A phenylalanine sits in the middle of this site on arsenate reductase (glutaredoxin) from Bacteroidota, part of a hydrophobic patch bordered by charged side chains. The binder is a helical miniprotein of 83 residues. All structures and changes in binding described here are computed predictions, not measurements.

Target sequence: MIKIYHNKQCSKSCAALDFLQEHTIDLQVQEYLEEVPSKAELIEILSQLGLQPLALIRKNEALFLEKFQQLQLTDEEWVEVMLQNPILIERPIVIKDGKAVIGRPLERVIDLFSPRSS

Starting binder: SLEERAERYIKRLEEFIKKFEEMYKKTKSEEAKRYIKKWIKVVRRYLREIKEGLLPSLEEQERRVEVASLANLFIEHLIKQAQ

Co-folded model of the target and the binder:
Amino acid sequence: MIKIYHNKQCSKSCAALDFLQEHTIDLQVQEYLEEVPSKAELIEILSQLGLQPLALIRKNEALFLEKFQQLQLTDEEWVEVMLQNPILIERPIVIKDGKAVIGRPLERVIDLFSPRSS
Amino acid sequence: SLEERAERYIKRLEEFIKKFEEMYKKTKSEEAKRYIKKWIKVVRRYLREIKEGLLPSLEEQERRVEVASLANLFIEHLIKQAQ
Repeated sequence: MIKIYHNKQCSKSCAALDFLQEHTIDLQVQEYLEEVPSKAELIEILSQLGLQPLALIRKNEALFLEKFQQLQLTDEEWVEVMLQNPILIERPIVIKDGKAVIGRPLERVIDLFSPRSS
Repeated sequence: SLEERAERYIKRLEEFIKKFEEMYKKTKSEEAKRYIKKWIKVVRRYLREIKEGLLPSLEEQERRVEVASLANLFIEHLIKQAQ
């Protein structure tokens, strides 16, 4: 089972989706701007990525620069910011067997097909 | 120009076919061979579409090249694992 958090307007997300559709039978696609992940789901994504919440935020977005850049928020507060403003979530996120990558650069998607070391 | 970009797109597609054909000849991995055959068919279809006058947008051209490049890396990964 592979899952992709997808944005139709993002070239890297579209390329990742096209690749995955040709290379996996069991693919789940979530358009996270339309079907926003739950708080529990986003926390699980962050755990699978090995990232703190702020590291998942797209810091070049006008919304971030205007409203959030200068705030010192807790991890839980940054999670809420992303839930209320899903455009801020970096993409694509691809998850396979409890391991996640951000497909930037796109080649990181191949890392999901490496044998697990532990 | 659009014509120059289309010529680059064709050249990149032809380069992928050559690379995939070389990998097919060298590998003993049956799994890699299946993906190589699949991607040769995909890229040859892209080339036929151009000859038939069906040139995709510049955005689609770049996306197709990115995906073919990613497929090449995936196939190389499969070949390494089979060694």

The binder's third helix lies across the target's Phe19, Leu106, Ile110 and Phe113, while its second helix meets the target's Glu22 and His23. Each design makes one swap in the current lead, the best binder so far, which at first is the starting sequence.

The first swap is Trp39→Tyr, on the second helix, where the tryptophan rests against the target's Glu22 and His23 and hydrogen-bonds to the histidine. The design scores far below the current lead. Tyrosine touches only His23, and the binder's Val67 and His77 lose contacts too, so the larger ring may help seat the whole interface.

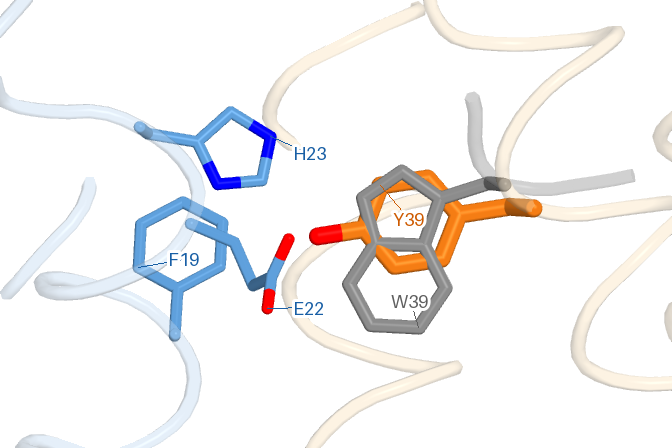
Trp39→Tyr, with the old side chain in gray, the new one in orange and the target's Phe19, Glu22 and His23 in blue. Only one of the repeated predictions is pictured each time, with dashes for its possible hydrogen bonds; only those that persist from model to model count as bonds in the text.

One turn away, Tyr35→Trp enlarges a ring that leans on the target's His23. Predicted affinity decreases sharply. Tryptophan reaches Glu22 as well as His23, but the binder's Lys38 stops packing against Glu22. The added bulk may simply displace a useful neighbor.

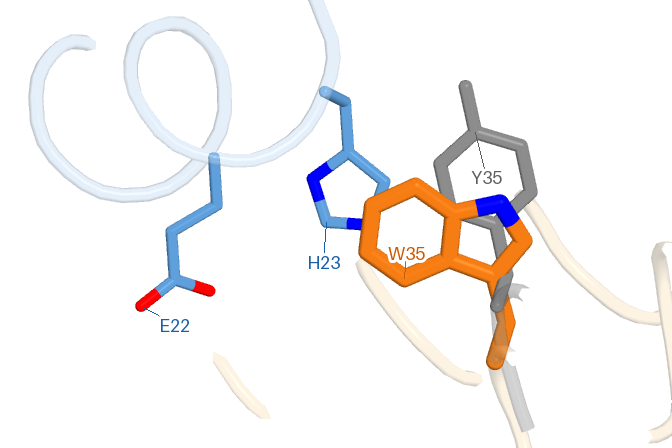
Tyr35→Trp beside the target's Glu22 and His23.

On the third helix, Arg63→Trp replaces an arginine that lies against the target's Cys14 and Ala15 and forms a salt bridge with Asp18. This design scores well below the current lead. Tryptophan keeps the packing and offers Asp18 a hydrogen bond, which in this sequence apparently does not make up for the lost charge.

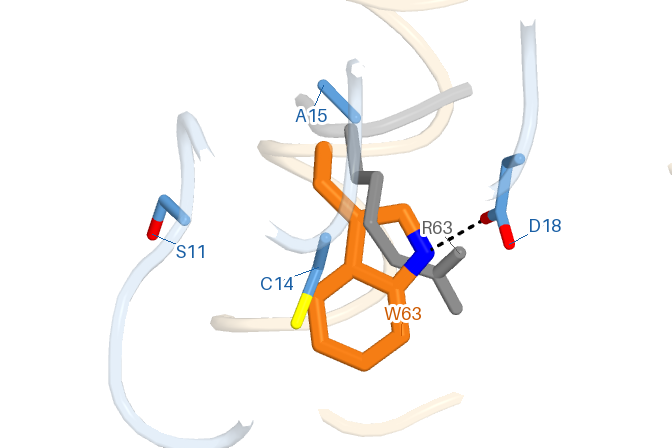
Arg63→Trp with the target's Ser11, Cys14, Ala15 and Asp18.

Glu66→Asp shortens a third-helix acid that pairs with the target's Lys12 and touches Leu106. The result is a large decrease in predicted affinity. Aspartate retains both interactions, so the contacts do not explain the loss.

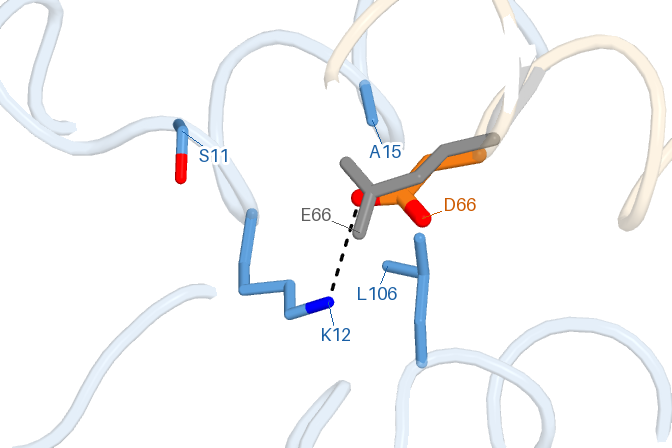
Glu66→Asp near the target's Lys12 and Leu106.

Arg63→Phe puts a plain aromatic ring in place of the arginine that meets the target's Cys14, Ala15 and Asp18. It scores far below the current lead. No reliable bound arrangement emerges, so the new contacts are unknown, but phenylalanine has no polar group for Asp18, a plausible handicap.

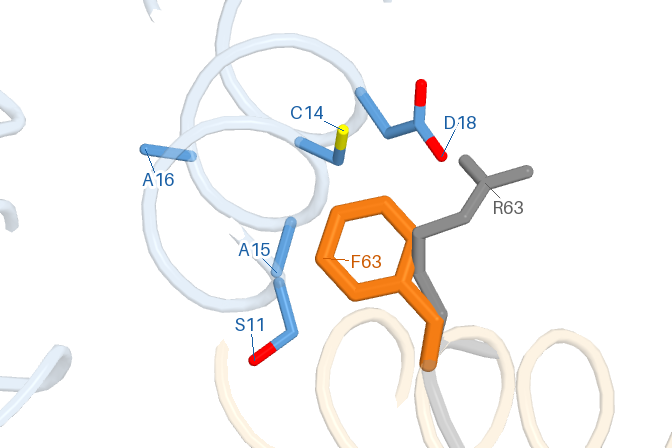
Arg63→Phe laid onto the earlier design's pose, near the target's Cys14, Ala15 and Asp18.

Toward the end of the third helix, His77→Arg changes a residue that touches the target's Ile110, Phe113 and Ser114 and hydrogen-bonds to the backbone of Phe113. Predicted affinity increases, and this design becomes the current lead. Of those partners arginine keeps only Ile110, but it gains a salt bridge with the target's Asp111, and the binder's Leu73 now reaches Ile110 too. Arginine probably suits this border because its stem can cover nonpolar surface while its tip meets an acid.

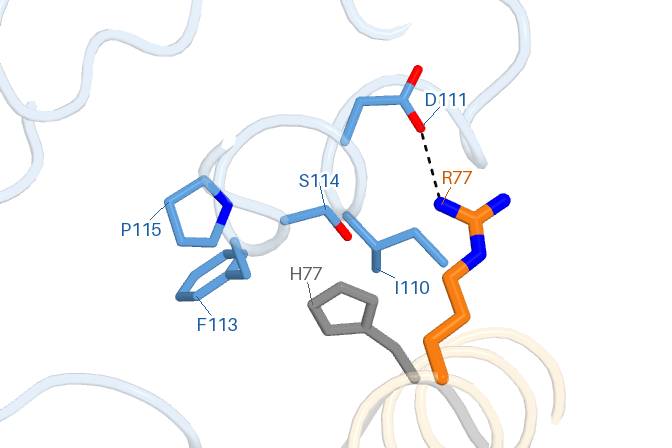
His77→Arg with the target's Ile110, Asp111, Phe113 and Ser114.

With Arg77 carried forward, Leu70→Phe alters the middle of the third helix, where leucine nestles among the target's Phe19, Leu106, Glu107 and Ile110. Predicted affinity decreases steeply. The binder can no longer be placed with confidence; perhaps a rigid ring is too large for the space leucine fills.

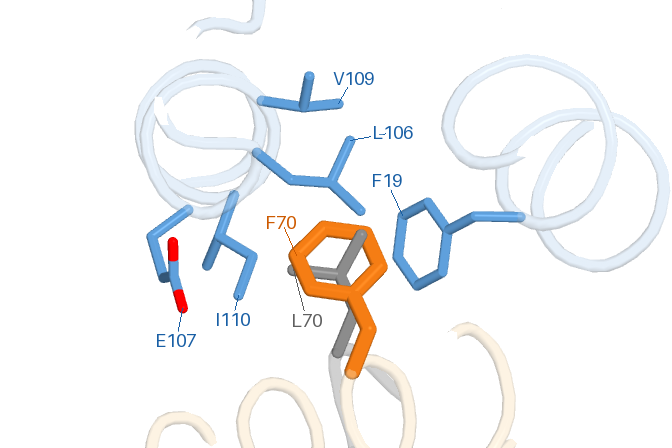
Leu70→Phe among the target's Phe19, Leu106, Glu107 and Ile110.

Trp39→Tyr is next made in the Arg77 background, where the tryptophan contacts the target's Phe19, Glu22 and His23. The design lands far below the current lead. Tyrosine touches and hydrogen-bonds to His23 but misses Phe19 and Glu22, and the binder's Val67 parts from the target's Asp18. Both tests of this swap suggest that the breadth of tryptophan matters more than a hydrogen bond alone.

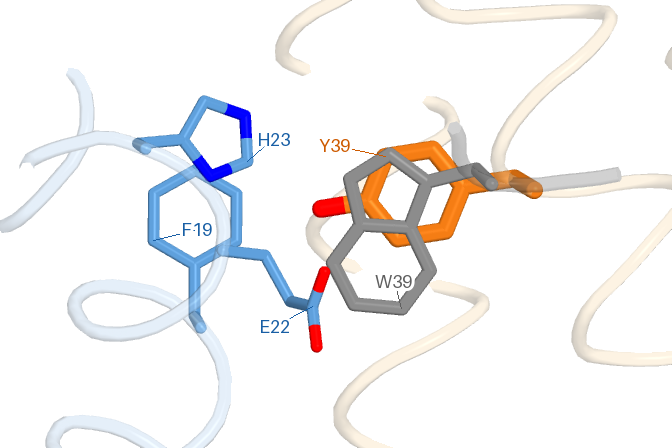
Trp39→Tyr beside the target's Phe19, Glu22 and His23.

Tyr35→Ser trades the ring lying against the target's His23 for a small polar group. Predicted affinity decreases. Serine makes no lasting contact with the target, and the binder's Leu73 slips off the target's Ile110. The new side chain is probably too short to cover the histidine.

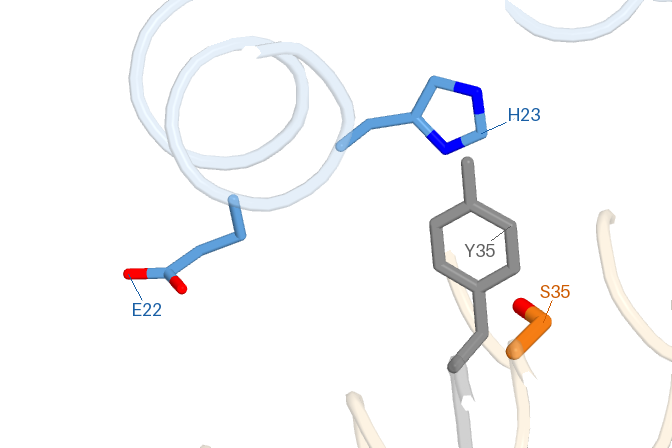
Tyr35→Ser near the target's Glu22 and His23.

Phe74→Gln changes a third-helix residue surrounded by the target's Phe19, His23, Ile110 and Phe113. This design scores far below the current lead, and its position on the target is uncertain. A polar amide is likely a poor match for such an aromatic, largely nonpolar pocket.

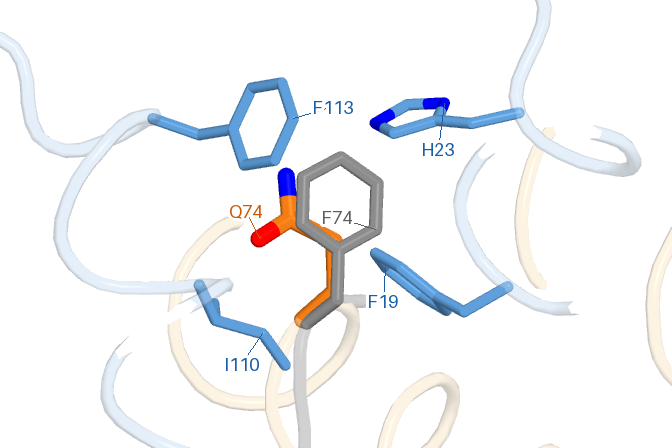
Phe74→Gln among the target's Phe19, His23, Ile110 and Phe113.

On the same helix, Val67→Ala trims a side chain that meets the target's Ala15, Asp18 and Phe19. A large decrease in predicted affinity follows. Alanine reaches only Ala15, while the binder's Glu66 and Leu73 lose touch with the target's Leu106 and Ile110, respectively. Valine's branches seem to fill a gap and steady the neighboring packing.

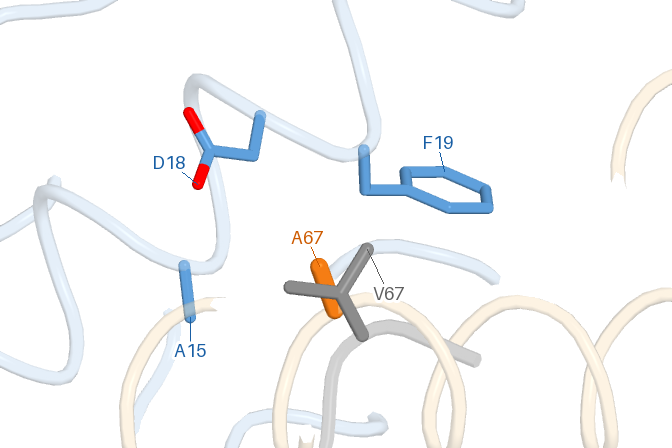
Val67→Ala facing the target's Ala15, Asp18 and Phe19.

Leu73→Val shortens a third-helix residue that spans the target's Glu107 and Ile110. The design scores below the current lead. Valine holds on to Ile110 alone, presumably for lack of reach, and it is also generally less comfortable in a helix than leucine.

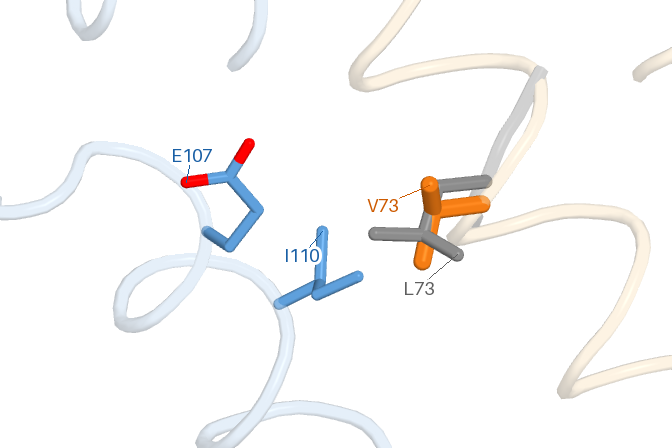
Leu73→Val beside the target's Glu107 and Ile110.

Arg63→Trp is now made in the Arg77 background, where Arg63 still touches the target's Cys14 and Ala15 and pairs with Asp18. It scores above the current lead and takes its place. Tryptophan covers the target's Ser11 as well as Cys14 and Ala15 and hydrogen-bonds to Asp18, though the binder's Glu66 leaves the target's Leu106.

The same swap scores far below the starting design when position 77 is histidine, so its effect depends on a residue about four turns away. Arg77 may shift the helix enough for the ring to reach Ser11, or it may offset the loss of positive charge. The contacts do not settle the question.

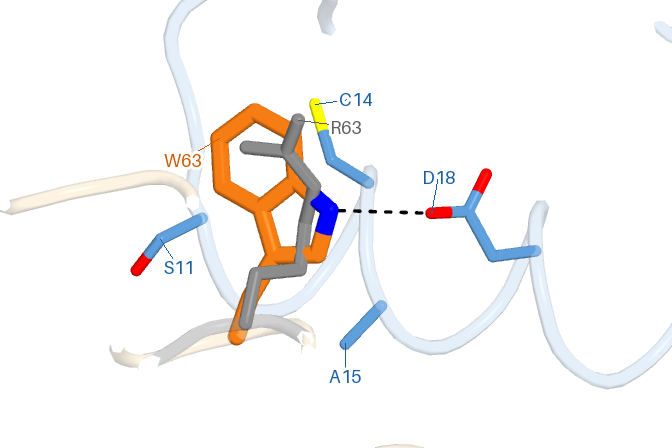
Arg63→Trp beside the target's Ser11, Cys14, Ala15 and Asp18.

With Trp63 and Arg77 in place, Glu49→Met changes a second-helix residue that has no persistent contact with the target. Predicted affinity is essentially unchanged, and the swap is not kept. Methionine also stays clear of the target, which probably explains the indifference, although a hydrogen bond appears between the binder's Tyr46 and the target's Asp18.

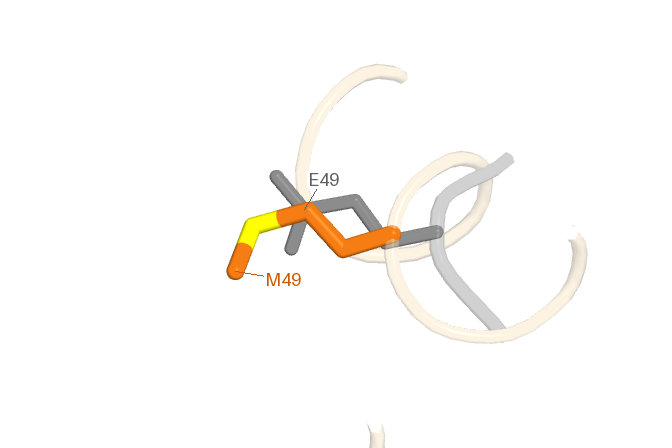
Glu49→Met, with no target residue close enough to be drawn.

Tyr35→Gln puts a flexible amide where the ring meets the target's His23. Predicted affinity decreases greatly. Glutamine only grazes His23, the binder's Trp39 loses its hold on that histidine, and its Lys38 comes away from the target's Glu22. New contacts from the binder's Arg45 and Gln81, to the target's Glu22 and Pro115 respectively, do not compensate. With larger, smaller and more flexible replacements all scoring lower, tyrosine appears to have the shape this corner needs.

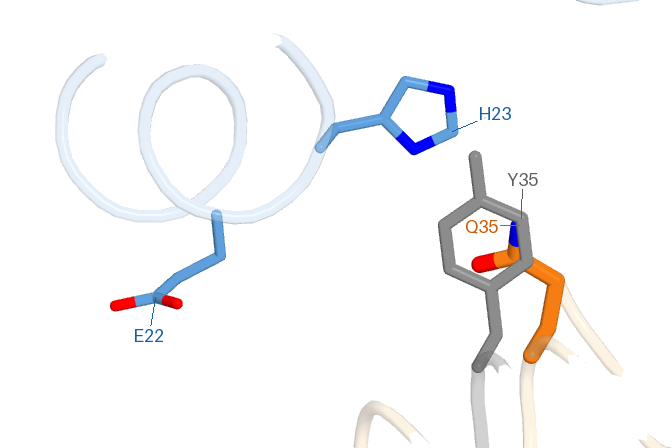
Tyr35→Gln near the target's Glu22 and His23.

Phe74→Met places a flexible hydrophobic chain where the ring contacts the target's Phe19, His23, Ile110 and Phe113. The design scores far below the current lead. Methionine touches the same residues and the binder's Glu66 regains the target's Leu106, but the binder's Trp39 loses both its packing and its hydrogen bond with His23. The flat ring may fill the pocket better and hold the histidine in position.

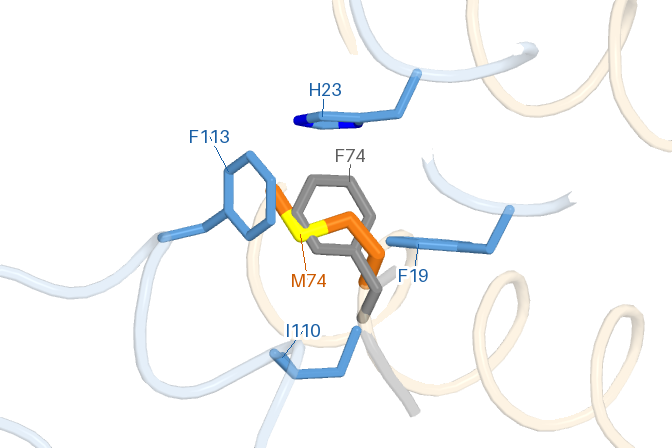
Phe74→Met among the target's Phe19, His23, Ile110 and Phe113.

The best design overall carries His77→Arg and Arg63→Trp. It scores far above the starting binder, and its interface is predicted with confidence.

Final binder: SLEERAERYIKRLEEFIKKFEEMYKKTKSEEAKRYIKKWIKVVRRYLREIKEGLLPSLEEQEWRVEVASLANLFIERLIKQAQ

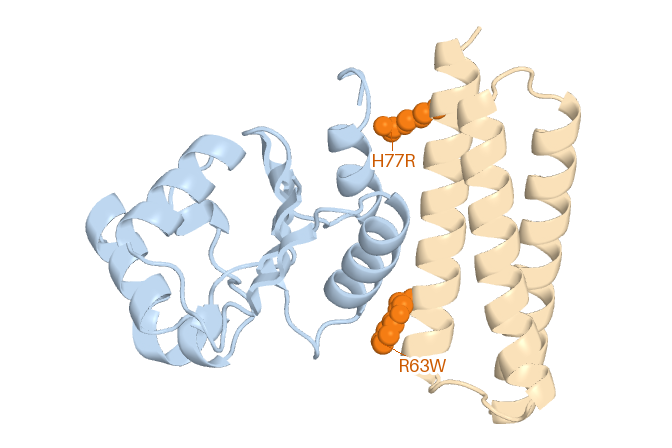
The final complex, with the target in pale blue, the binder in pale orange and the changed side chains, Trp63 and Arg77, as orange spheres.

For this target, the predictions favor a closely fitted hydrophobic face on the binder's third helix. Val67, Leu70 and Phe74 gather around the target's Phe19, while the binder's Leu73 stretches across the target's Glu107 and Ile110. Hydrophobicity alone is not enough: shortening position 67 or 73, putting phenylalanine at 70 or removing the ring at 74 decreases predicted affinity. On the second helix, the favored pair is Tyr35 and Trp39 against the target's His23, and every replacement tried there scores lower.

Around that core, the predictions favor long side chains with complementary polar groups: the binder's Glu66, rather than aspartate, for the target's Lys12, and its Arg77 for the target's Asp111. Binder position 63 seems to need a hydrogen-bond donor for the target's Asp18, with tryptophan preferred over arginine only once Arg77 is present. A swap that scores poorly in one design can therefore be worth testing again after the interface has changed.